An isoleucine flanked by glutamates stands out on one helix of the target, a bacterial antitoxin of the HicB family from a type II toxin-antitoxin system. That greasy side chain in acidic surroundings marks one part of the binding site, and a set of strands with exposed leucines and a valine forms the other.

The target sequence is: MKTIKITIEFWKEGDLVLARCPELDMVGQGDSLEQAKRNLLEVVEIQFEEMKELGTLEEFLLEAGYTSKDEIMESEKEIIGFDKSFVCLENVA

The starting design, a 77-residue minibinder, is: NKETLVMMIGIVTELMKDFYKIKKELLEVIKKMAENGEDKEEVEELRKAVREIFHEYFEILHDLAQELYRMLEKLNQ

Here is the predicted structure of the unmutated complex.
């Protein structure tokens, strides 16, 4: 069974969350981080099934920068993490 | 505005999921036609038509979602 590793970026606008996969140029939306991620993964699966029916999936993944490994396809660039930190801003008059 | 564009992306992706469900239901009906001995050539033509029509729908919805995202990105500039 072949799997693919993707990056998911999250953005918040008001109460809405957008999930984006930059490697595949696909998006999903939800009312929470988990819902947006779930919806994005469903969109990805639908698009992959359609591309497989067309016979274009492997070409699409190669163009997106993926290379084959045993059971996991990975991008040639790997994002290994994200972090948010707090930095104090003080205004002394 | 940006929240409206994110909402529109949500609508488009929900449409994509709904169309996927419809496609699968139609293909199941066609499968049962074949199992019931319907004319093989007619069954295959119908299956092909469903797949071709829904490929078009998914392409359009994908392009629309990407366009909405580009518009959102432009507002973030």
């Amino acid at each position: 069974m072949k799997t693919i590793k993707i990056t998911i970026e999250f953005w918040k606008e008001g109460d809405l969350v957008l999930a984006r996969c930059p490697e595949l140029d696909m998006v999903g939306q939800g009312d929470s981080l988990e819902q947006a991620k779930r919806n994005l993964l469903e969109v990805v699966e639908i698009q992959f099934e359609e591309m497989k029916e067309l016979g274009t999936l492997e070409e699409f993944l190669l163009e997106a920068g993926y290379t084959s490994k045993d059971e996991i396809m990975e991008s040639e660039k790997e994002i290994i993490g994200f972090d948010k930190s707090f930095v104090c801003l003080e205004n002394v008059a | 505005n940006k929240e409206t564009l994110v909402m529109m992306i949500g609508i488009v992706t929900e449409l994509m999921k709904d169309f996927y469900k419809i496609k699968k239901e139609l293909l199941e009906v066609i499968k049962k036609m074949a199992e019931n001995g319907e004319d093989k050539e007619e069954v295959e033509e119908l299956r092909k038509a469903v797949r071709e029509i829904f490929h078009e729908y998914f392409e359009i919805l994908h392009d629309l979602a990407q366009e909405l995202y580009r518009m959102l990105e432009k507002l973030n500039q």

All the structures and binding effects described here are computed predictions, and none has been measured.

The binder lays two helices across the site. On the first, K2, E3, V6 and I9 cover the target's strands, while T13, M16, K17, Y20, K23 and K24 run along the target helix that carries the isoleucine, I46. On the second, H55 and F58 meet that same helix, and Q66 and Y69 reach the strands. Mutations always refer to the binder, and each variant is compared with the parent, meaning the best design so far.

E3V+G10A is predicted to be damaging. Both mutations lie in the first helix. Binder E3 rests on target L16, whereas the valine leans on target E13 instead. At position 10, the alanine presses against target Q29, which the glycine only grazes. This variant alone cannot tell us which mutation is responsible.

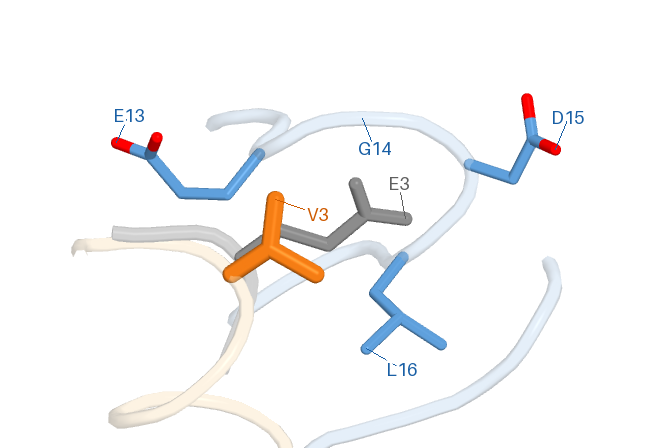
E3V beside target E13, G14, D15 and L16, with the old side chain in gray, the new one in orange and target residues in blue. Throughout, dashed lines are the polar contacts of just the one model drawn; the text follows the consensus of the predictions, so the two can differ.

For V6S, the predicted effect is negative. The valine sits against target E13 and L16, and the serine lies against L16 and L18. Neighboring contacts shift too, with binder E3 leaving target L16 and binder Y69 leaving target L18. A small polar side chain probably makes a poorer cover for these leucines than a branched hydrocarbon does.

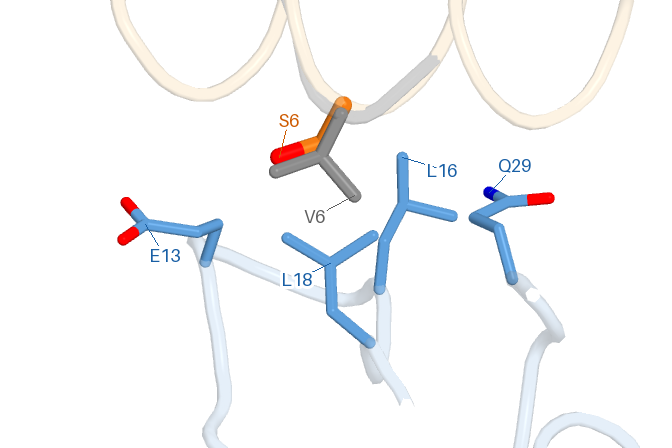
V6S with target residues E13, L16, L18 and Q29.

Y20R+H62F is predicted to be advantageous. Binder Y20 lies on target I46 and hydrogen-bonds to E49. The arginine keeps the I46 contact and forms salt bridges with target E42, E45 and E49, although binder K17 gives up its own bridge to E42. Arginine seems well suited here, with a hydrocarbon stem for the isoleucine and a positive tip for the surrounding acids.

On the second helix, H62 only brushes the target, while the phenylalanine settles against target M26 and Q47. Either mutation or both could supply the gain, and both pass into the new parent.

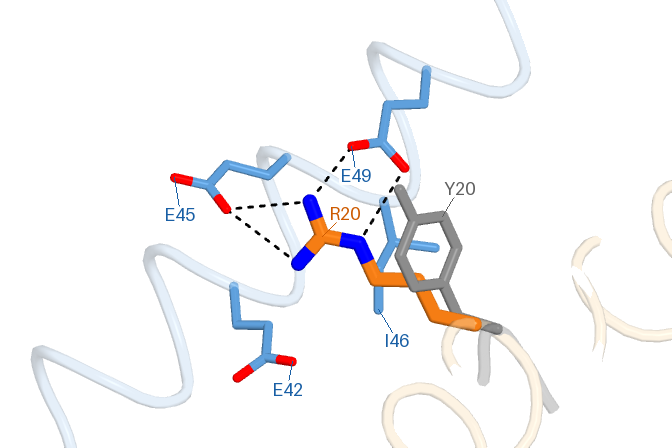
Y20R among target residues E42, E45, I46 and E49.

K2R+E3R is predicted to be tolerated, with no clear change, so the parent stands. Binder R2 adds a salt bridge to the lysine's contact with target E13, and R3 stays on target L16 while pairing with D15. Charge pairs at the tip of a helix may be too mobile and exposed to water to contribute much.

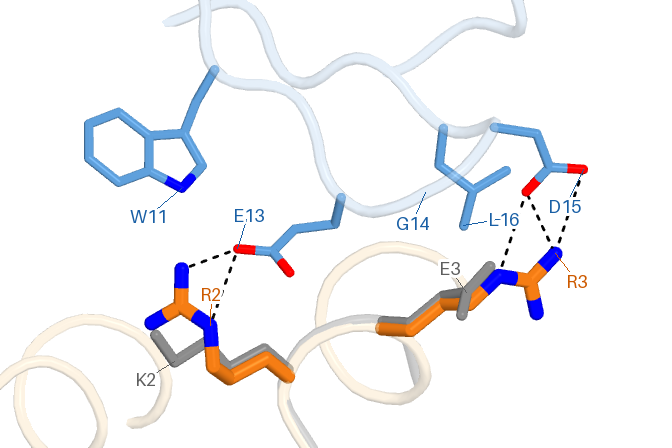
E3R and K2R near target W11, E13, G14, D15 and L16.

R20L has a negative predicted effect. The leucine still touches target I46 but cannot make the arginine's salt bridges to E42, E45 and E49. Binder K17 pairs with E42 again and binder R70 picks up target D25, apparently without making up the loss. Covering the isoleucine seems to be only part of this position's job.

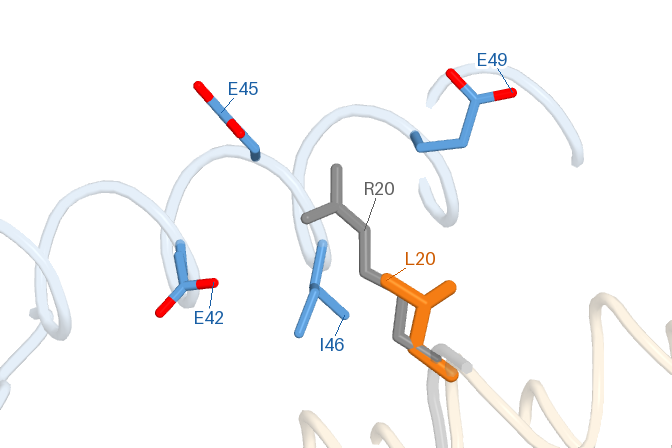
R20L facing target E42, E45, I46 and E49.

R20Q is predicted to be damaging. Glutamine retains the contact with target I46 and offers a hydrogen bond to E49, and binder K17 again takes over E42. A neutral polar group appears to be no substitute for a positive charge amid these glutamates.

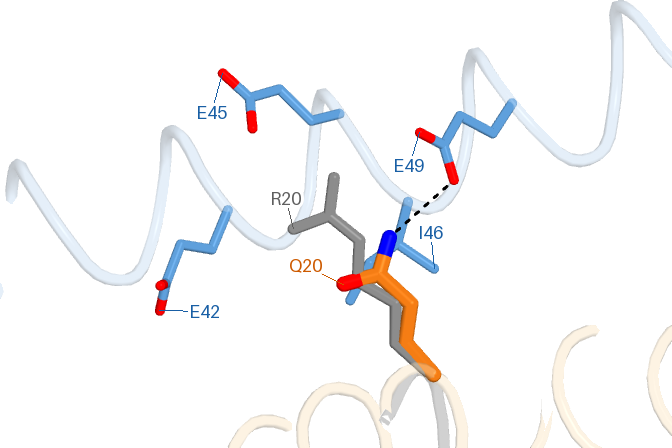
R20Q alongside target E42, E45, I46 and E49.

With K23E, the predicted effect is strongly negative. Binder K23, about a turn beyond R20, forms salt bridges with target E50 and E53. The glutamate loses them and puts a negative charge close to E50. Binder R20 also shifts toward E50, abandoning target E42 and E45. The size of the penalty plausibly reflects attraction turned into repulsion, together with this disturbance of a neighbor.

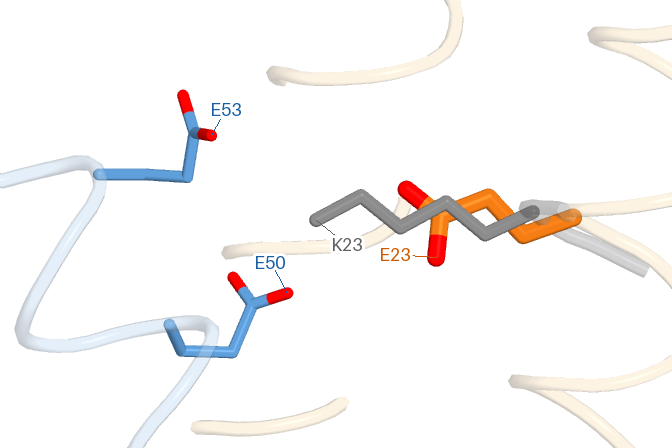
K23E opposite target E50 and E53.

T13D+F58W is predicted to be severely damaging. Binder T13 rests on target V43. The aspartate keeps that contact, touches G28 and hydrogen-bonds to the backbone of Q29. On the second helix, the tryptophan preserves the phenylalanine's contacts with target I46 and E50 and adds a hydrogen bond to Q47.

The added contacts do not explain the result. Burying a charge beside a valine could be costly, as could fitting a larger ring at position 58, but the two cannot be separated here.

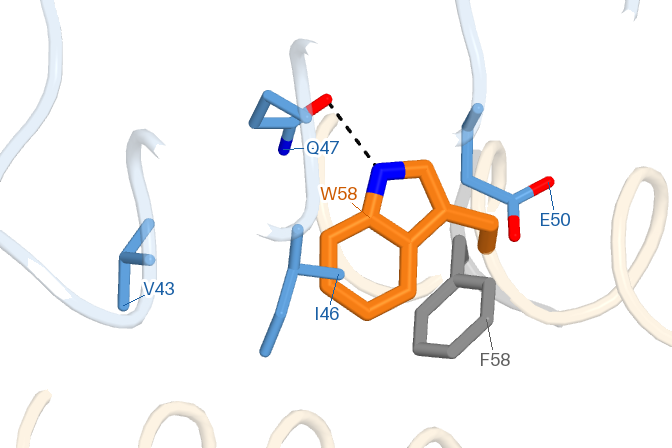
F58W against target V43, I46, Q47 and E50.

The predicted effect of R20I is negative. Like leucine, isoleucine lies on target I46 and forfeits the arginine's salt bridges, leaving E42 to binder K17. Leucine, glutamine and isoleucine differ in shape and polarity but all fall short, which points to the missing charge as the common cause.

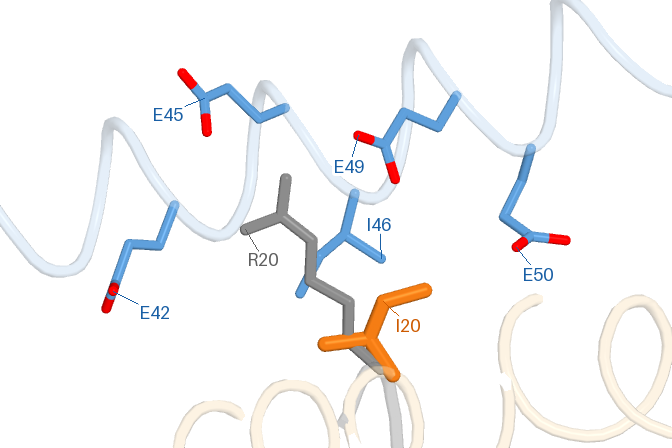
R20I with target E42, E45, I46, E49 and E50.

K23R is predicted to be damaging. The charge is unchanged, but the partners differ: lysine bridges target E50 and E53, whereas arginine bridges E49 and E50. It thus leaves E53 for a glutamate that binder R20 already serves. Position 23 seems to depend on where the charge lands as well as on its sign.

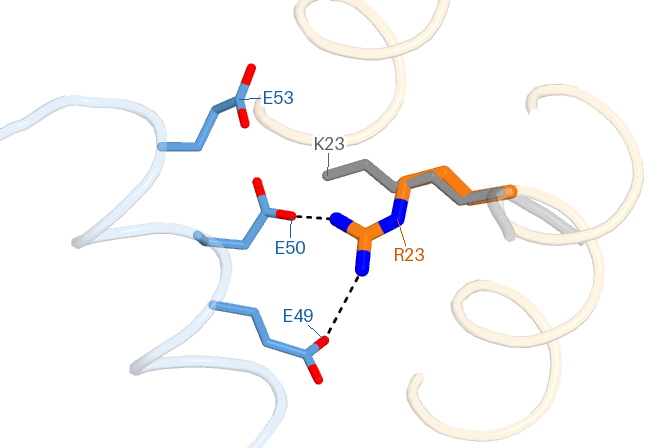
K23R near target E49, E50 and E53.

R20L+F58Y has a strongly negative predicted effect. The leucine again keeps target I46 and loses the salt bridges, while the tyrosine touches target I46 and E50 just as the phenylalanine does. Because R20L alone costs less on the same parent, F58Y probably adds a penalty of its own. The contacts do not show why, though the extra hydroxyl may be poorly accommodated.

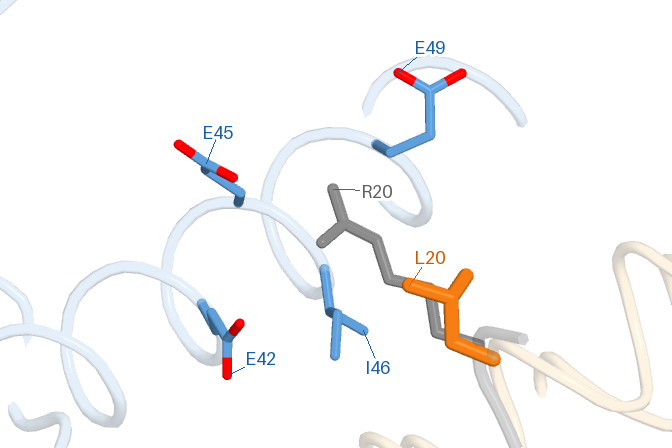
R20L shown with target E42, E45, I46 and E49.

G10A by itself is predicted to be damaging. The added methyl group meets target Q29, which glycine scarcely reaches. Meanwhile binder I9 loses target L18 and V27, and binder E3 loses L16. Alanine usually stabilizes a helix, but here it may prop the helix away from the strands. This mutation could also account for the earlier result with E3V+G10A, leaving the effect of E3V unknown.

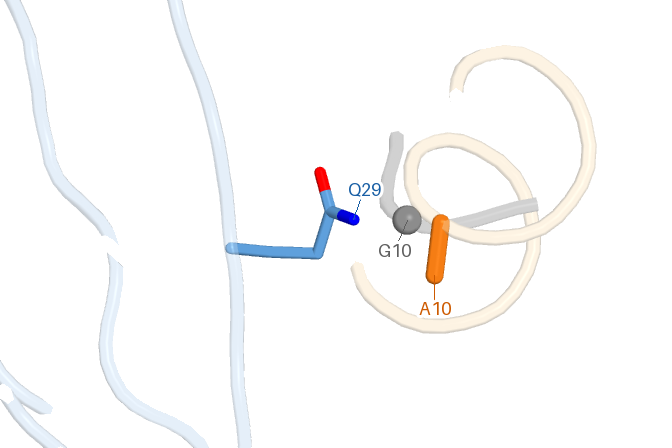
G10A next to target Q29.

M16R is predicted to be tolerated, with no clear gain, and is not carried forward. Like the methionine, the arginine lies against target V43, and it adds a hydrogen bond to Q47. Its long stem presumably stands in for methionine, while the new bond may only repay the cost of drawing a charge out of water.

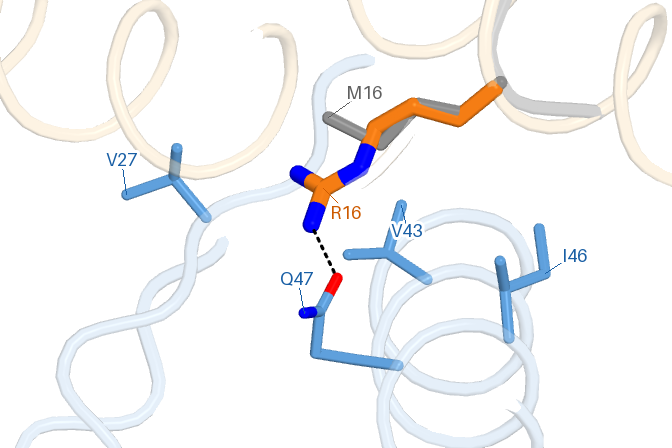
M16R among target V27, V43, I46 and Q47.

For T13V, the predicted effect is positive. Valine has nearly the shape of threonine, with a methyl group in place of the hydroxyl. It keeps the contact with target V43 and also fits against N39. The likely lesson is that this spot prefers a nonpolar surface, which would also fit the result of the variant containing T13D. V13 joins R20 and F62 in the new parent.

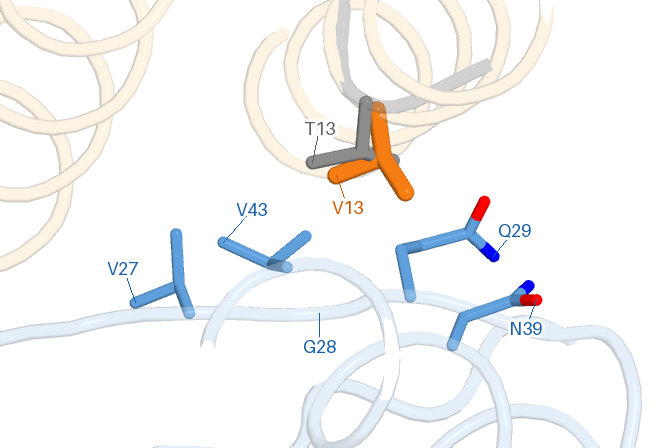
T13V with target V27, G28, Q29, N39 and V43.

N76R is predicted to be tolerated, leaving the design about level with the parent. Near the end of the second helix, the asparagine hardly reaches target W11, while the arginine lies against it. Arginine often pairs well with aromatic rings, but this contact may be too peripheral to matter, and the parent is kept.

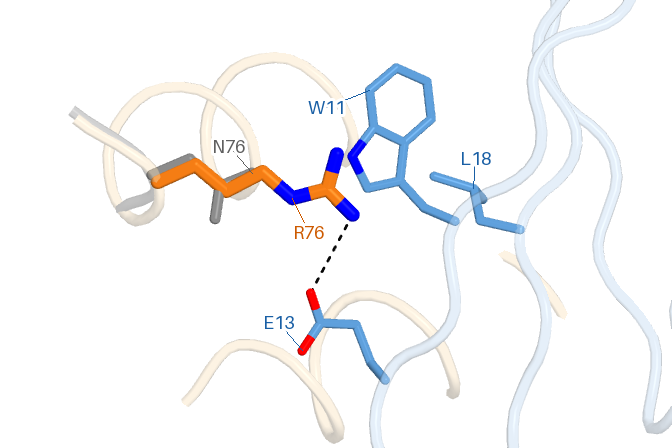
N76R near target W11, E13 and L18.

H55R+N76R has a neutral predicted effect. Binder R76 again reaches target W11. In the parent, H55 touches only target L54, and the arginine does the same, forming no salt bridge with nearby E50 or E53. Being close to acids evidently does not guarantee that a new positive charge finds a partner.

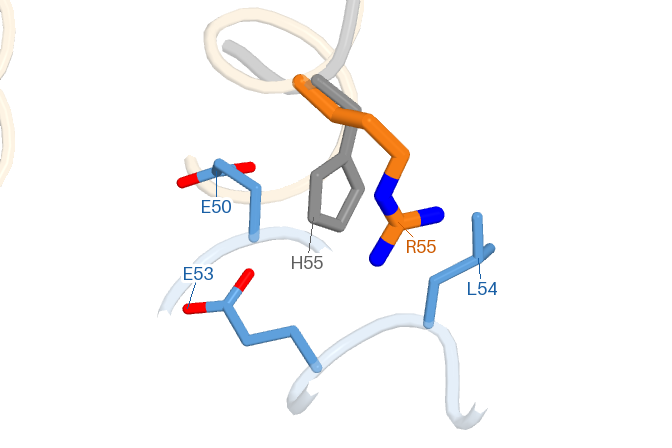
H55R beside target E50, E53 and L54.

K2A+N76R is predicted to be tolerated, with no real difference from the parent. The alanine still touches target E13, as the lysine does, and binder R76 rests on target W11. The lysine makes no salt bridge in the parent, so shortening it probably sacrifices little.

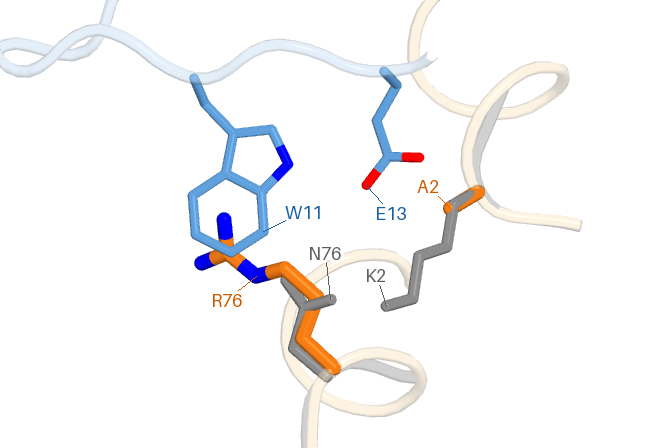
N76R and K2A with target W11 and E13.

The predicted effect of M7K+N76R is neutral. In the first helix, the lysine lies along target L16, which the methionine only skims, and binder R76 once more meets target W11. Together these added contacts at the rim of the site bring no evident benefit.

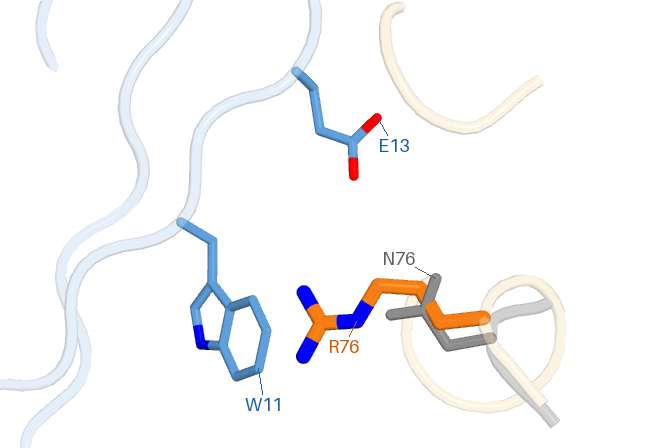
N76R alongside target W11 and E13.

K2A alone is predicted to be tolerated, again with no clear change. The contact with target E13 survives the loss of the long, charged side chain. This supports the view that position 2 contributes little, and the parent remains as it is.

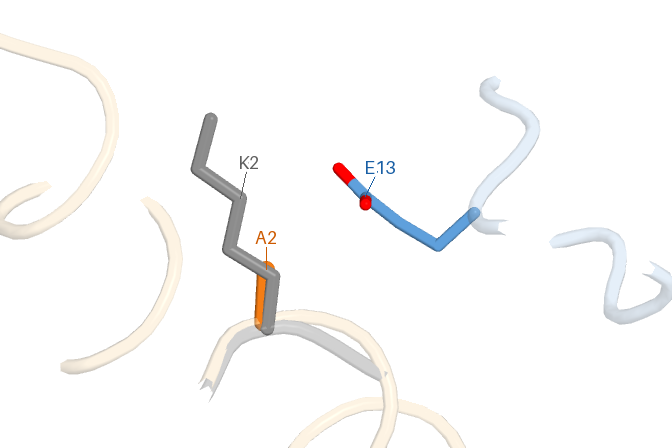
K2A beside target E13.

The best design overall therefore carries T13V+Y20R+H62F. It is predicted to be a large improvement on the starting design, and its interface is modelled with confidence.

Its sequence is: NKETLVMMIGIVVELMKDFRKIKKELLEVIKKMAENGEDKEEVEELRKAVREIFHEYFEILFDLAQELYRMLEKLNQ

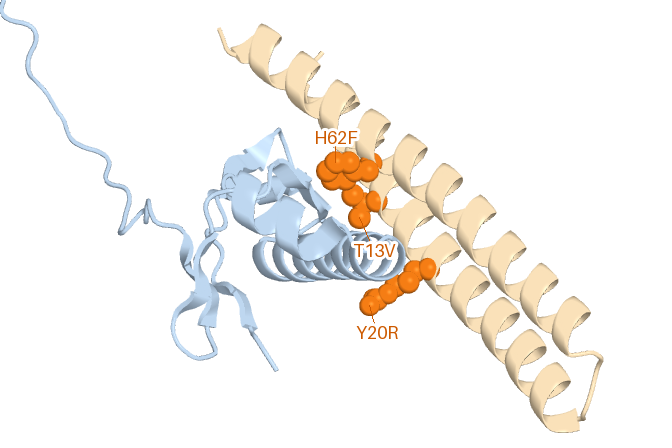
The whole final complex, with the target in pale blue, the binder in pale orange and the side chains that differ from the start as orange spheres.

Against this target, the predictions favor positive charge placed precisely along the acidic helix. Binder position 20 does best with arginine, which covers target I46 while reaching E42, E45 and E49. Position 23 does best with lysine, spanning target E50 and E53. Neutral replacements at 20 and arginine at 23 are disfavored, and glutamate at 23 especially so.

Beside these charges, the predictions favor nonpolar side chains that fit closely: valine at binder position 13 against target N39 and V43, valine at 6 over target L16, and glycine at 10, which appears to let binder I9 stay on target L18 and V27. Phenylalanine is the safest choice at 58, on target I46 and E50, although its alternatives appear only in paired mutations. Binder F62 on target M26 and Q47 belongs to the best design but is never assessed alone, and the contacts of binder K17, R51, Q66 and Y69 likewise go untested.

Serine at binder position 6 and alanine at 10 are best avoided, and probably aspartate at 13 and larger rings at 58 as well. Positions 2, 3, 7, 16, 55 and 76 accept at least some substitutions, but extra contacts there bring no predicted gain.